# Fitting a nanobody to ribosomal protein eL18

A surface that mixes hydrocarbon, exposed backbone and charge poses a chemical problem: a binder must cover the nonpolar parts without stranding polar groups away from water. The site considered here, on large ribosomal subunit protein eL18 from Methanosphaerula palustris, has all three, spread across helices, strands and loops.

The target sequence is: MTGRVKKTNPRLTSLITTLKDASRTGEVKIWRDIANRLEASTSAHAEVNISKINRYAAEGETILVPGKVLGSGMLNQSVRVAALNFSESAVSKIAKAQGTCMTIEELLANNPKGSRVRILR

The starting nanobody is: EVQLVESGGRLVRTGGSLRLSCAASGSISKVVQIGWFRQAPGKEREVVALIDLPWGITWHADFVKGRFTISRDNAKNTVYLQMNSLKPEDTAVYYCAAKRVLSDYNYWGQGTQVTVSS

This is the structural model for those sequences.
């Protein structure tokens, strides 16, 4: 019997399980892709700055970052962004542009089919 | 549905202070942002301050920076706007509004009148 205790973030584990279940049940590949990315080591999680979000944002799309949104750069448009986490500066800049920050859990619950979701990594 | 009720608007003198309240009720669990907006006669509605509910981070328009502060009381499902150093140009009807996940501001209160006299 291996006695290793894996230190695991309960929120992250629950999210990964929920994403995999949603992908299977709804036949939605994006949720499996996100789950696999989140299962990878923390060093492999995305870190996306505001500047990249500003460059790739498109009207009507929700940006999904499988990781953390950082506050570097300028944002000159309203965006909807879901992520595992946000820096305080990132939330402030998105709010100033009258955009919306949400969790990946919130995005999944309200858009289970993954319609008009763009992944940034 | 989300219901928003503003209160606290009244007549105050230049330099005075006032606190507005926005009580939220109904299906509020999916509300991710609440904001204060204002509209003076003959002008377009403009954003005054916003609060992002998941992270509690606030934003204020430049024209109220340092004078107004948005805050919330989660126990009462209430968002406040503390208004200090009031000026005649702050005279307007003040509205609170809520945004749910994946939506624009679709829920608005009836407004509360703030009048700042010389």
């Amino acid at each position: 019997m291996t006695g290793r205790v894996k230190k695991t973030n309960p929120r992250l584990t629950s999210l990964i399980t929920t994403l995999k279940d949603a992908s299977r049940t709804g036949e939605v590949k994006i949720w499996r892709d996100i789950a696999n990315r989140l299962e990878a080591s923390t060093s492999a999680h995305a870190e996306v700055n505001i500047s990249k979000i500003n460059r790739y944002a498109a009207e009507g799309e929700t940006i999904l970052v499988p990781g953390k949104v950082l506050g570097s750069g300028m944002l000159n448009q309203s965006v909807r962004v879901a992520a595992l986490n946000f820096s305080e500066s990132a939330v402030s800049k998105i709010a100033k542009a009258q955009g919306t920050c949400m969790t990946i859990e919130e995005l999944l619950a309200n858009n289970p089919k993954g319609s008009r979701v763009r992944i940034l990594r | 549905e989300v219901q928003l009720v503003e209160s606290g608007g009244r007549l105050v003198r230049t330099g005075g202070s006032l606190r507005l309240s926005c009580a939220a009720s109904g299906s509020i669990s999916k509300v991710v942002q609440i904001g204060w907006f204002r509209q003076a006669p003959g002008k377009e509605r403009e954003v005054v301050a916003l609060i992002d509910l998941p992270w509690g981070i606030t934003w204020h328009a430049d024209f109220v920076k340092g004078r107004f502060t948005i805050s919330r009381d989660n126990a009462k499902n209430t968002v406040y706007l503390q208004m200090n150093s009031l000026k005649p140009e702050d005279t307007a009807v003040y509205y609170c509004a809520a945004k749910r996940v994946l939506s624009d501001y679709n829920y608005w209160g009836q407004g509360t009148q703030v009048t700042v006299s010389s």

All structures and outcomes here are computed, and none is confirmed by experiment. Numbering runs sequentially along each chain, without an antibody scheme. Target residues are always labelled as such, and all others belong to the binder.

At the start, all three binding loops take part. CDR1 reaches target T100 and N110, while CDR2 lies along the helix bearing target V91 and A95 and the neighbouring strand. CDR3 hydrogen-bonds to target Q98 and T100 and rests against target M102 and N110. Each variant is built on the running best and compared with it.

## D52M and W55L

Together, D52M and W55L are predicted to impair binding. In the starting CDR2, D52 rests against target V91, and W55 covers target F86, C101, M102 and T103. The variant cannot be placed reliably, so neither mutation can be singled out, and both are dropped.

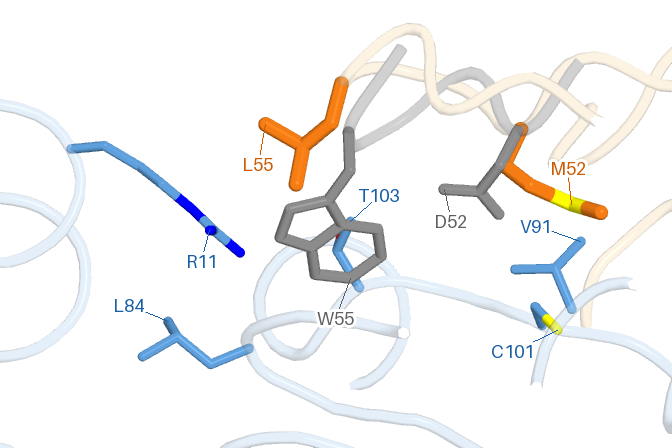
D52M and W55L near target L84, V91, C101 and T103, with the old binder overlaid on the new pose, old side chains gray, new ones orange and target residues blue. Throughout, dashed lines are the polar contacts of just the one model drawn; only those that persist from model to model count as bonds in the text.

## Q33H

Once Q33H is introduced, the nanobody is expected to be a weaker binder. Q33 in CDR1 only grazes target A95 and G99, yet with histidine the model finds no dependable arrangement. A rigid ring may fit this spot less well than a flexible amide. Q33 stays.

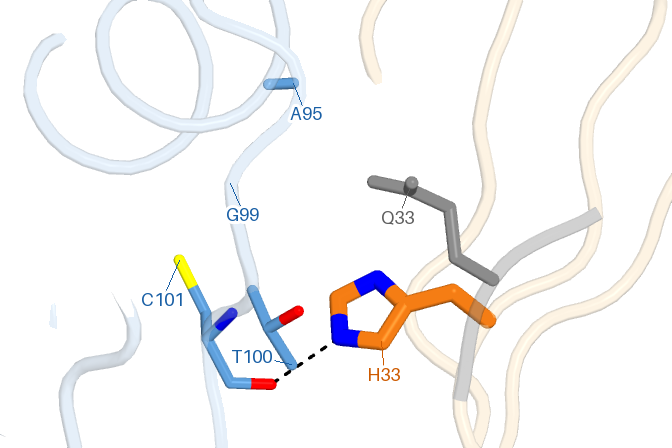
Q33H beside target A95, G99, T100 and C101.

## K30G and Y105E

All told, the variant with K30G and Y105E has about the same predicted binding. Glycine removes a CDR1 hydrogen bond and packing with target N110, while position 105 in CDR3 has no lasting contact either way. Elsewhere, L102 meets target T62 and D104 forms a salt bridge with target R80, perhaps compensating. Neither mutation is kept.

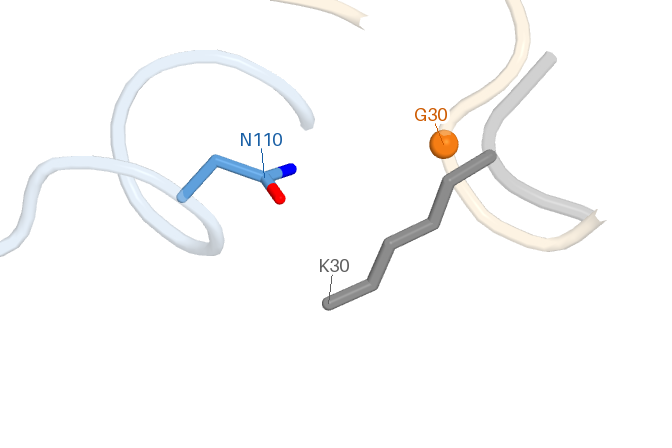
K30G beside target N110.

## I57G and L102F

For I57G with L102F, the computed result is a large loss relative to the running best. Beforehand, I57 in CDR2 touches target E88 and V91, and L102 in CDR3 touches target M102 and N110. Afterwards the pose is uncertain. Lost packing in one loop or added bulk in the other could be responsible, and the pair is discarded.

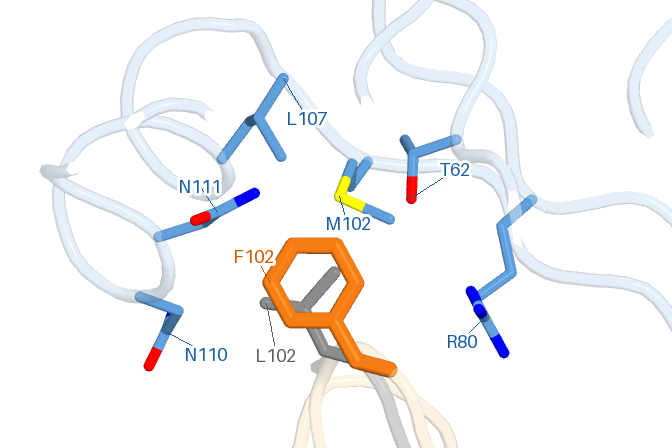
L102F among target T62, R80, M102, L107, N110 and N111.

## N106Y

Modelled with the target, the N106Y variant is seemingly a stronger binder. N106 in CDR3 has no persistent partner, whereas tyrosine just reaches target Q98, and D104 gains a salt bridge to target R80. So light a touch suggests that part of the benefit is indirect, perhaps through loop positioning. This becomes the running best.

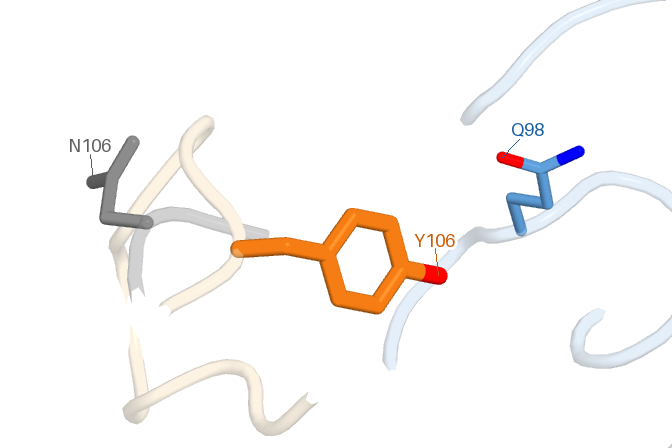
N106Y near target Q98, with the old binder overlaid on the new pose.

## W55S

According to the prediction, W55S leaves the binder about as good at holding the target. Serine gives up tryptophan's broad packing and its hydrogen bond to target N85. Among other shifts, P54 meets target T103 and W59 hydrogen-bonds to target S92. The large ring seems more dispensable than its contacts suggest, but the running best is unchanged.

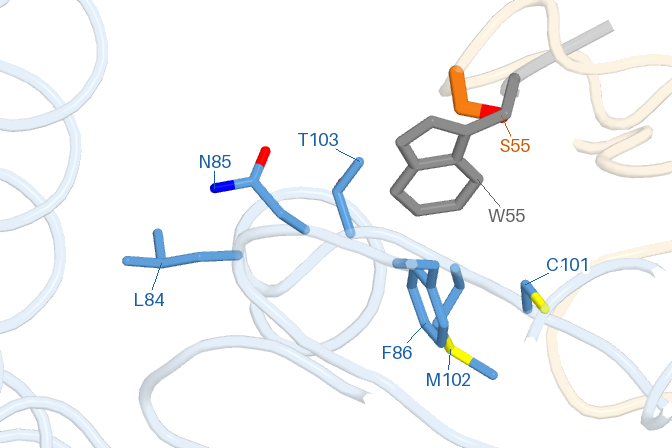
W55S beside target N85, F86, C101, M102 and T103.

## W59E

W59E is worth a look, because it greatly impairs predicted binding. W59 in CDR2 lies against target K96, so glutamate might seem a natural charge partner, but the variant has no trustworthy pose. Much of a lysine side chain is hydrocarbon, and a broad ring probably suits this surface better than a carboxylate. W59 stays.

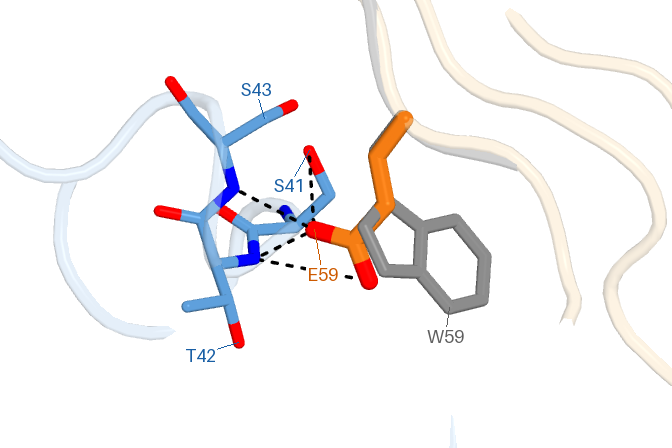
W59E with target S41, T42 and S43, with the old binder overlaid on the new pose.

## W55L and Y106D

With W55L and Y106D introduced, the nanobody becomes a far weaker binder in the model. The mutations remove one ring from the patch around target F86 and another from beside target Q98. No reliable complex emerges, so contacts cannot apportion the loss. The pair is dropped.

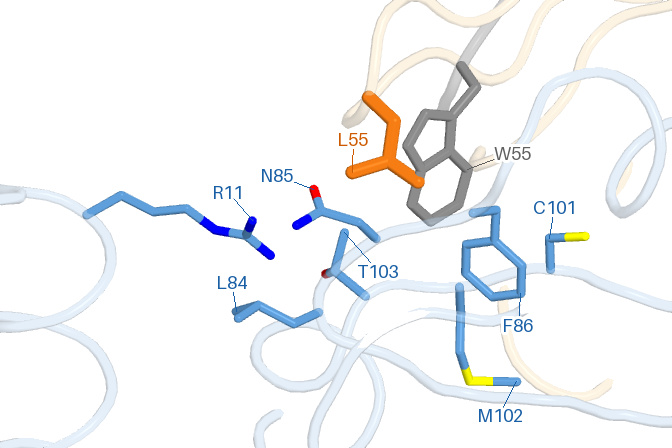
W55L near target N85, F86, C101, M102 and T103.

## I57M

Overall, the I57M variant is predicted to bind much as the running best does. Methionine keeps the contacts with target E88 and V91 and adds target S87, while packing is lost elsewhere, including that of V101 against target M102. These changes may cancel, and the mutation is not kept.

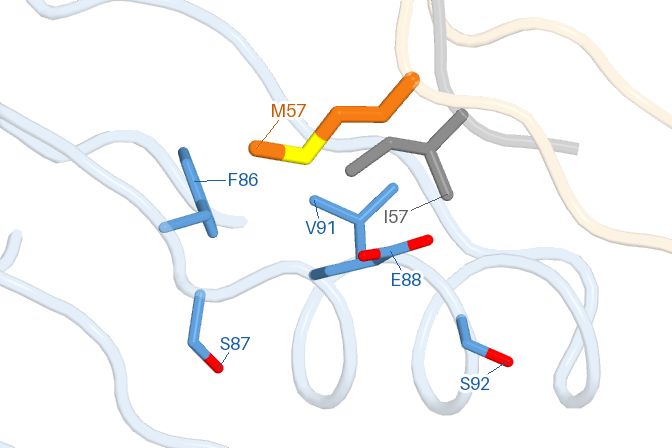
I57M beside target S87, E88 and V91.

## D52Y

For D52Y, computed binding shows a slight loss relative to the running best. Tyrosine keeps the contact with target V91, hydrogen-bonds to its backbone and reaches target C101. However, Q33 loses its hydrogen bond to the backbone of target G99, and W55 leaves target C101. The ring may gain its contacts at its neighbours' expense, and it is not retained.

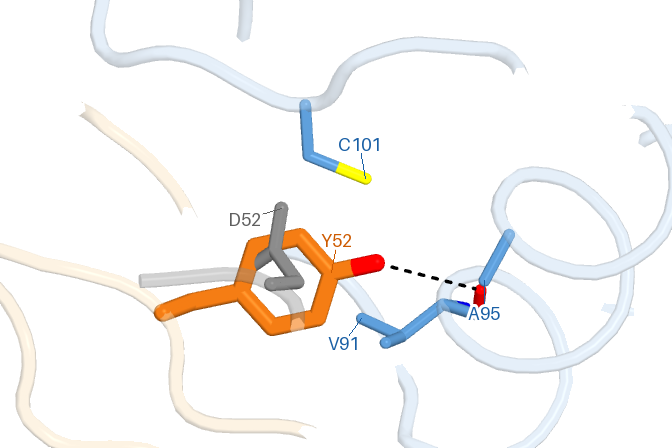
D52Y beside target V91, A95 and C101.

## W55L

The W55L variant, modelled in complex, appears to be a slightly stronger binder. Leucine keeps only the packing against target F86, while D52 leaves target V91 and I57 leaves target E88, so the contacts do not explain the gain. W55L joins the running best. The earlier loss with Y106D now points to that aspartate, alone or in combination.

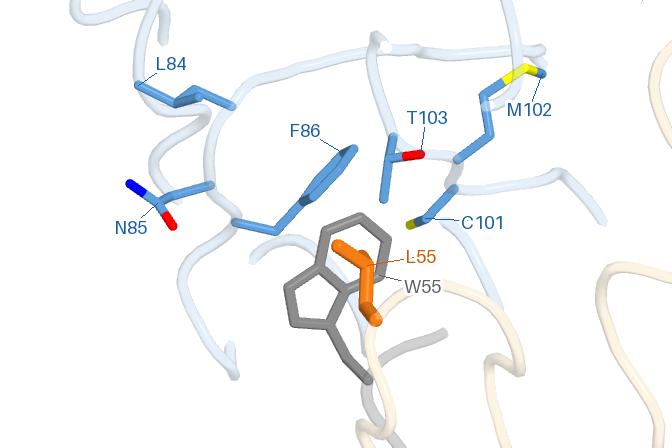
W55L among target L84, N85, F86, C101, M102 and T103.

## P54G and I57R

According to the prediction, P54G with I57R makes the binder far better at holding the target. Proline's packing against target E106 gives way to a hydrogen bond from the G54 backbone. I57 has no stable contact in the running best, whereas arginine hydrogen-bonds to the backbone of target F86.

Unlike proline, glycine has a backbone NH to donate, and arginine carries donors on a long arm. Either could help anchor CDR2, although K30 and L102 lose contact with target N110. Both mutations are carried forward, with their separate contributions unknown.

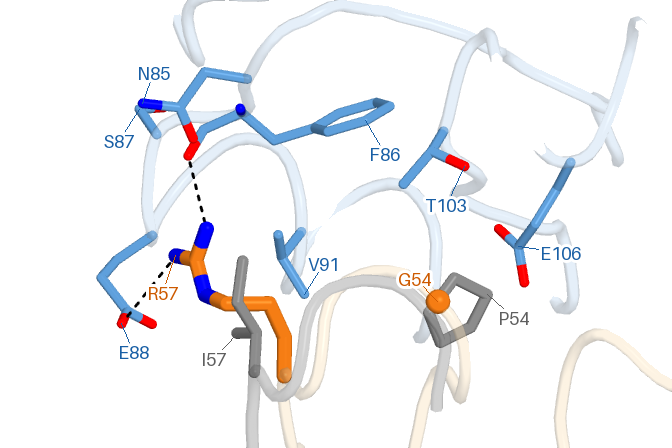
P54G and I57R with target N85, F86, E88, T103 and E106.

## R57H and L102D

Combining R57H with L102D is predicted to impair binding severely. Histidine bonds to target N85 instead of the backbone of target F86. L102 has a backbone hydrogen bond to target R80 and rests against target N111, but aspartate only brushes that arginine despite its opposite charge. G54 also loses its bond to target E106, which now lies near the like-charged D52. Either mutation could drive the loss, and neither is kept.

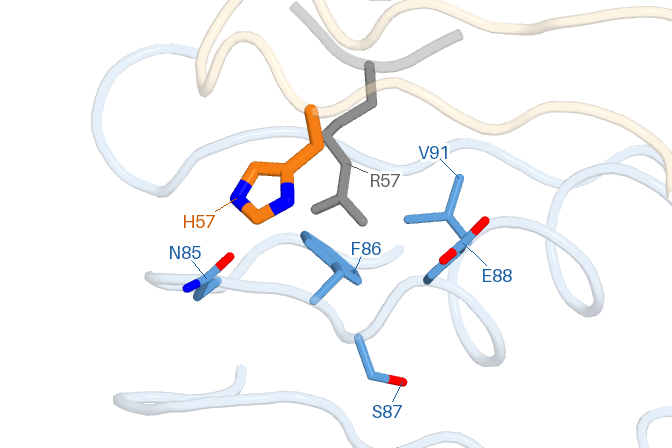
R57H beside target N85, F86, S87, E88 and V91.

## V101L

Once V101L is introduced, the nanobody is expected to bind far more weakly. Both side chains sit against target M102 and N110, so the local contacts offer no explanation. Elsewhere, V32 leaves target T100 and M102, and L50 leaves target A95. A longer side chain in CDR3 may nudge the other loops out of place. V101 stays.

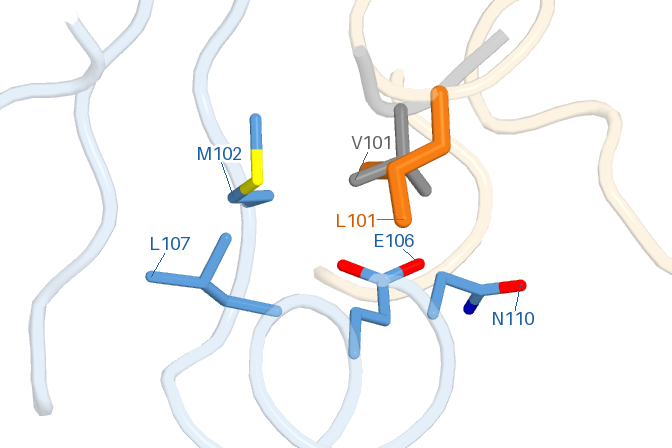
V101L among target M102, E106, L107 and N110.

## V32N

On balance, the V32N variant binds about equally well in the model. This CDR1 position trades packing against target T100 and M102 for a hydrogen bond to target E106, while G54 loses its own bond to that glutamate. One polar contact may simply replace another, and V32 stays.

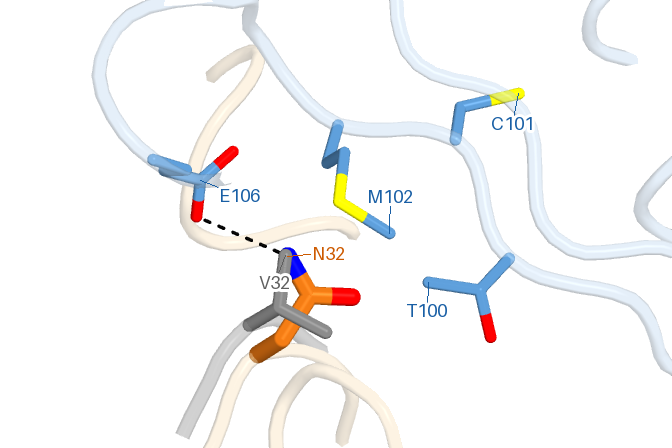
V32N beside target T100, C101, M102 and E106.

## D52L

For D52L, the predicted result is a large gain over the running best. Aspartate only skims target V91 and C101, whereas leucine settles against target V91, and Q33 gains hydrogen bonds to the backbone of target G99 and C101.

Leucine plausibly avoids the cost of burying a charge beside nonpolar atoms. Removing the charge is not always enough, since tyrosine, and methionine paired with W55L, did not help earlier designs. Shape or the surrounding loop probably matters too. D52L is carried forward.

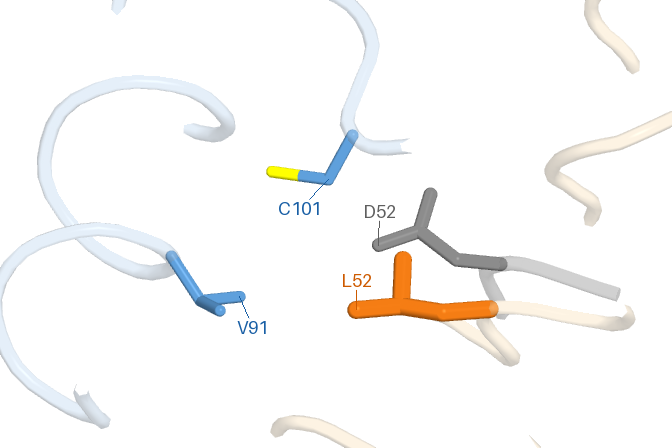
D52L beside target V91 and C101.

## K99R and L102W

In the modelled complex, the variant with K99R and L102W is seemingly a weaker binder. In CDR3, arginine preserves lysine's hydrogen bonds to target Q98 and T100. Tryptophan still touches target N111 and bonds to the backbone of target N110, but the backbone bond to target R80 disappears. That exchange may be costly, although neither mutation is tested alone. Both are dropped.

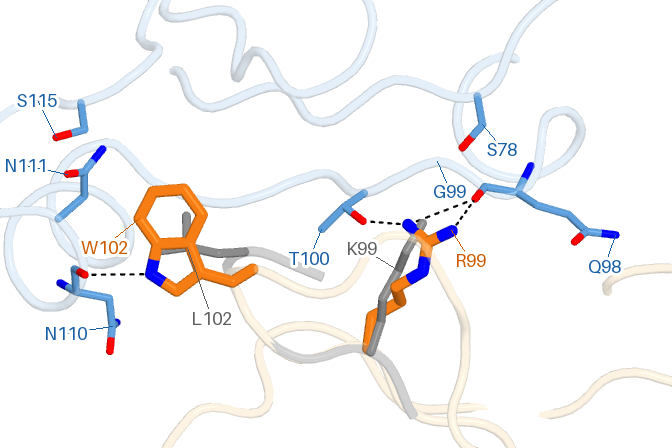
K99R and L102W with target Q98, T100, N110 and N111.

## What this target wants from a binder

The overall best design carries D52L, P54G, W55L, I57R and N106Y. It is predicted to bind far better than the start, with a confidently modelled interface.

Its sequence is: EVQLVESGGRLVRTGGSLRLSCAASGSISKVVQIGWFRQAPGKEREVVALILLGLGRTWHADFVKGRFTISRDNAKNTVYLQMNSLKPEDTAVYYCAAKRVLSDYYYWGQGTQVTVSS

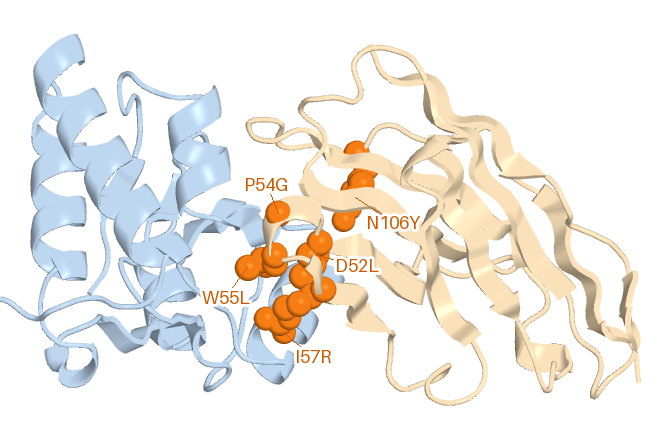
The final complex, with the target pale blue, the binder pale orange and side chains that differ from the start as orange spheres.

The predictions favor a nonpolar centre in CDR2: L50 against target A95, L52 against target V91, L55 against target F86, C101 and T103, and the W59 ring along the target helix. Beside these, they favor G54 and R57 as a pair. The G54 backbone bonds to target E106, while R57 bonds to target N85 and F86 and forms a salt bridge with target E88.

In the other loops, the favored design uses flexible polar side chains, Q33 and K99, to engage the target stretch from Q98 to C101, largely through its backbone. It keeps compact V101 against target M102 and N110, L102 and acidic D104 at target R80, and aromatic Y106 against target Q98. Positions 30, 32 and 105 appear more tolerant.

The predictions argue against histidine at binder position 33, glutamate at 59, leucine at 101 and probably aspartate at 106. Replacing L102 also looks risky, though that evidence comes only from paired mutations. Overall, they favor side chains that fit while preserving their neighbours' contacts, and give little support to adding bulk or an opposite charge for its own sake.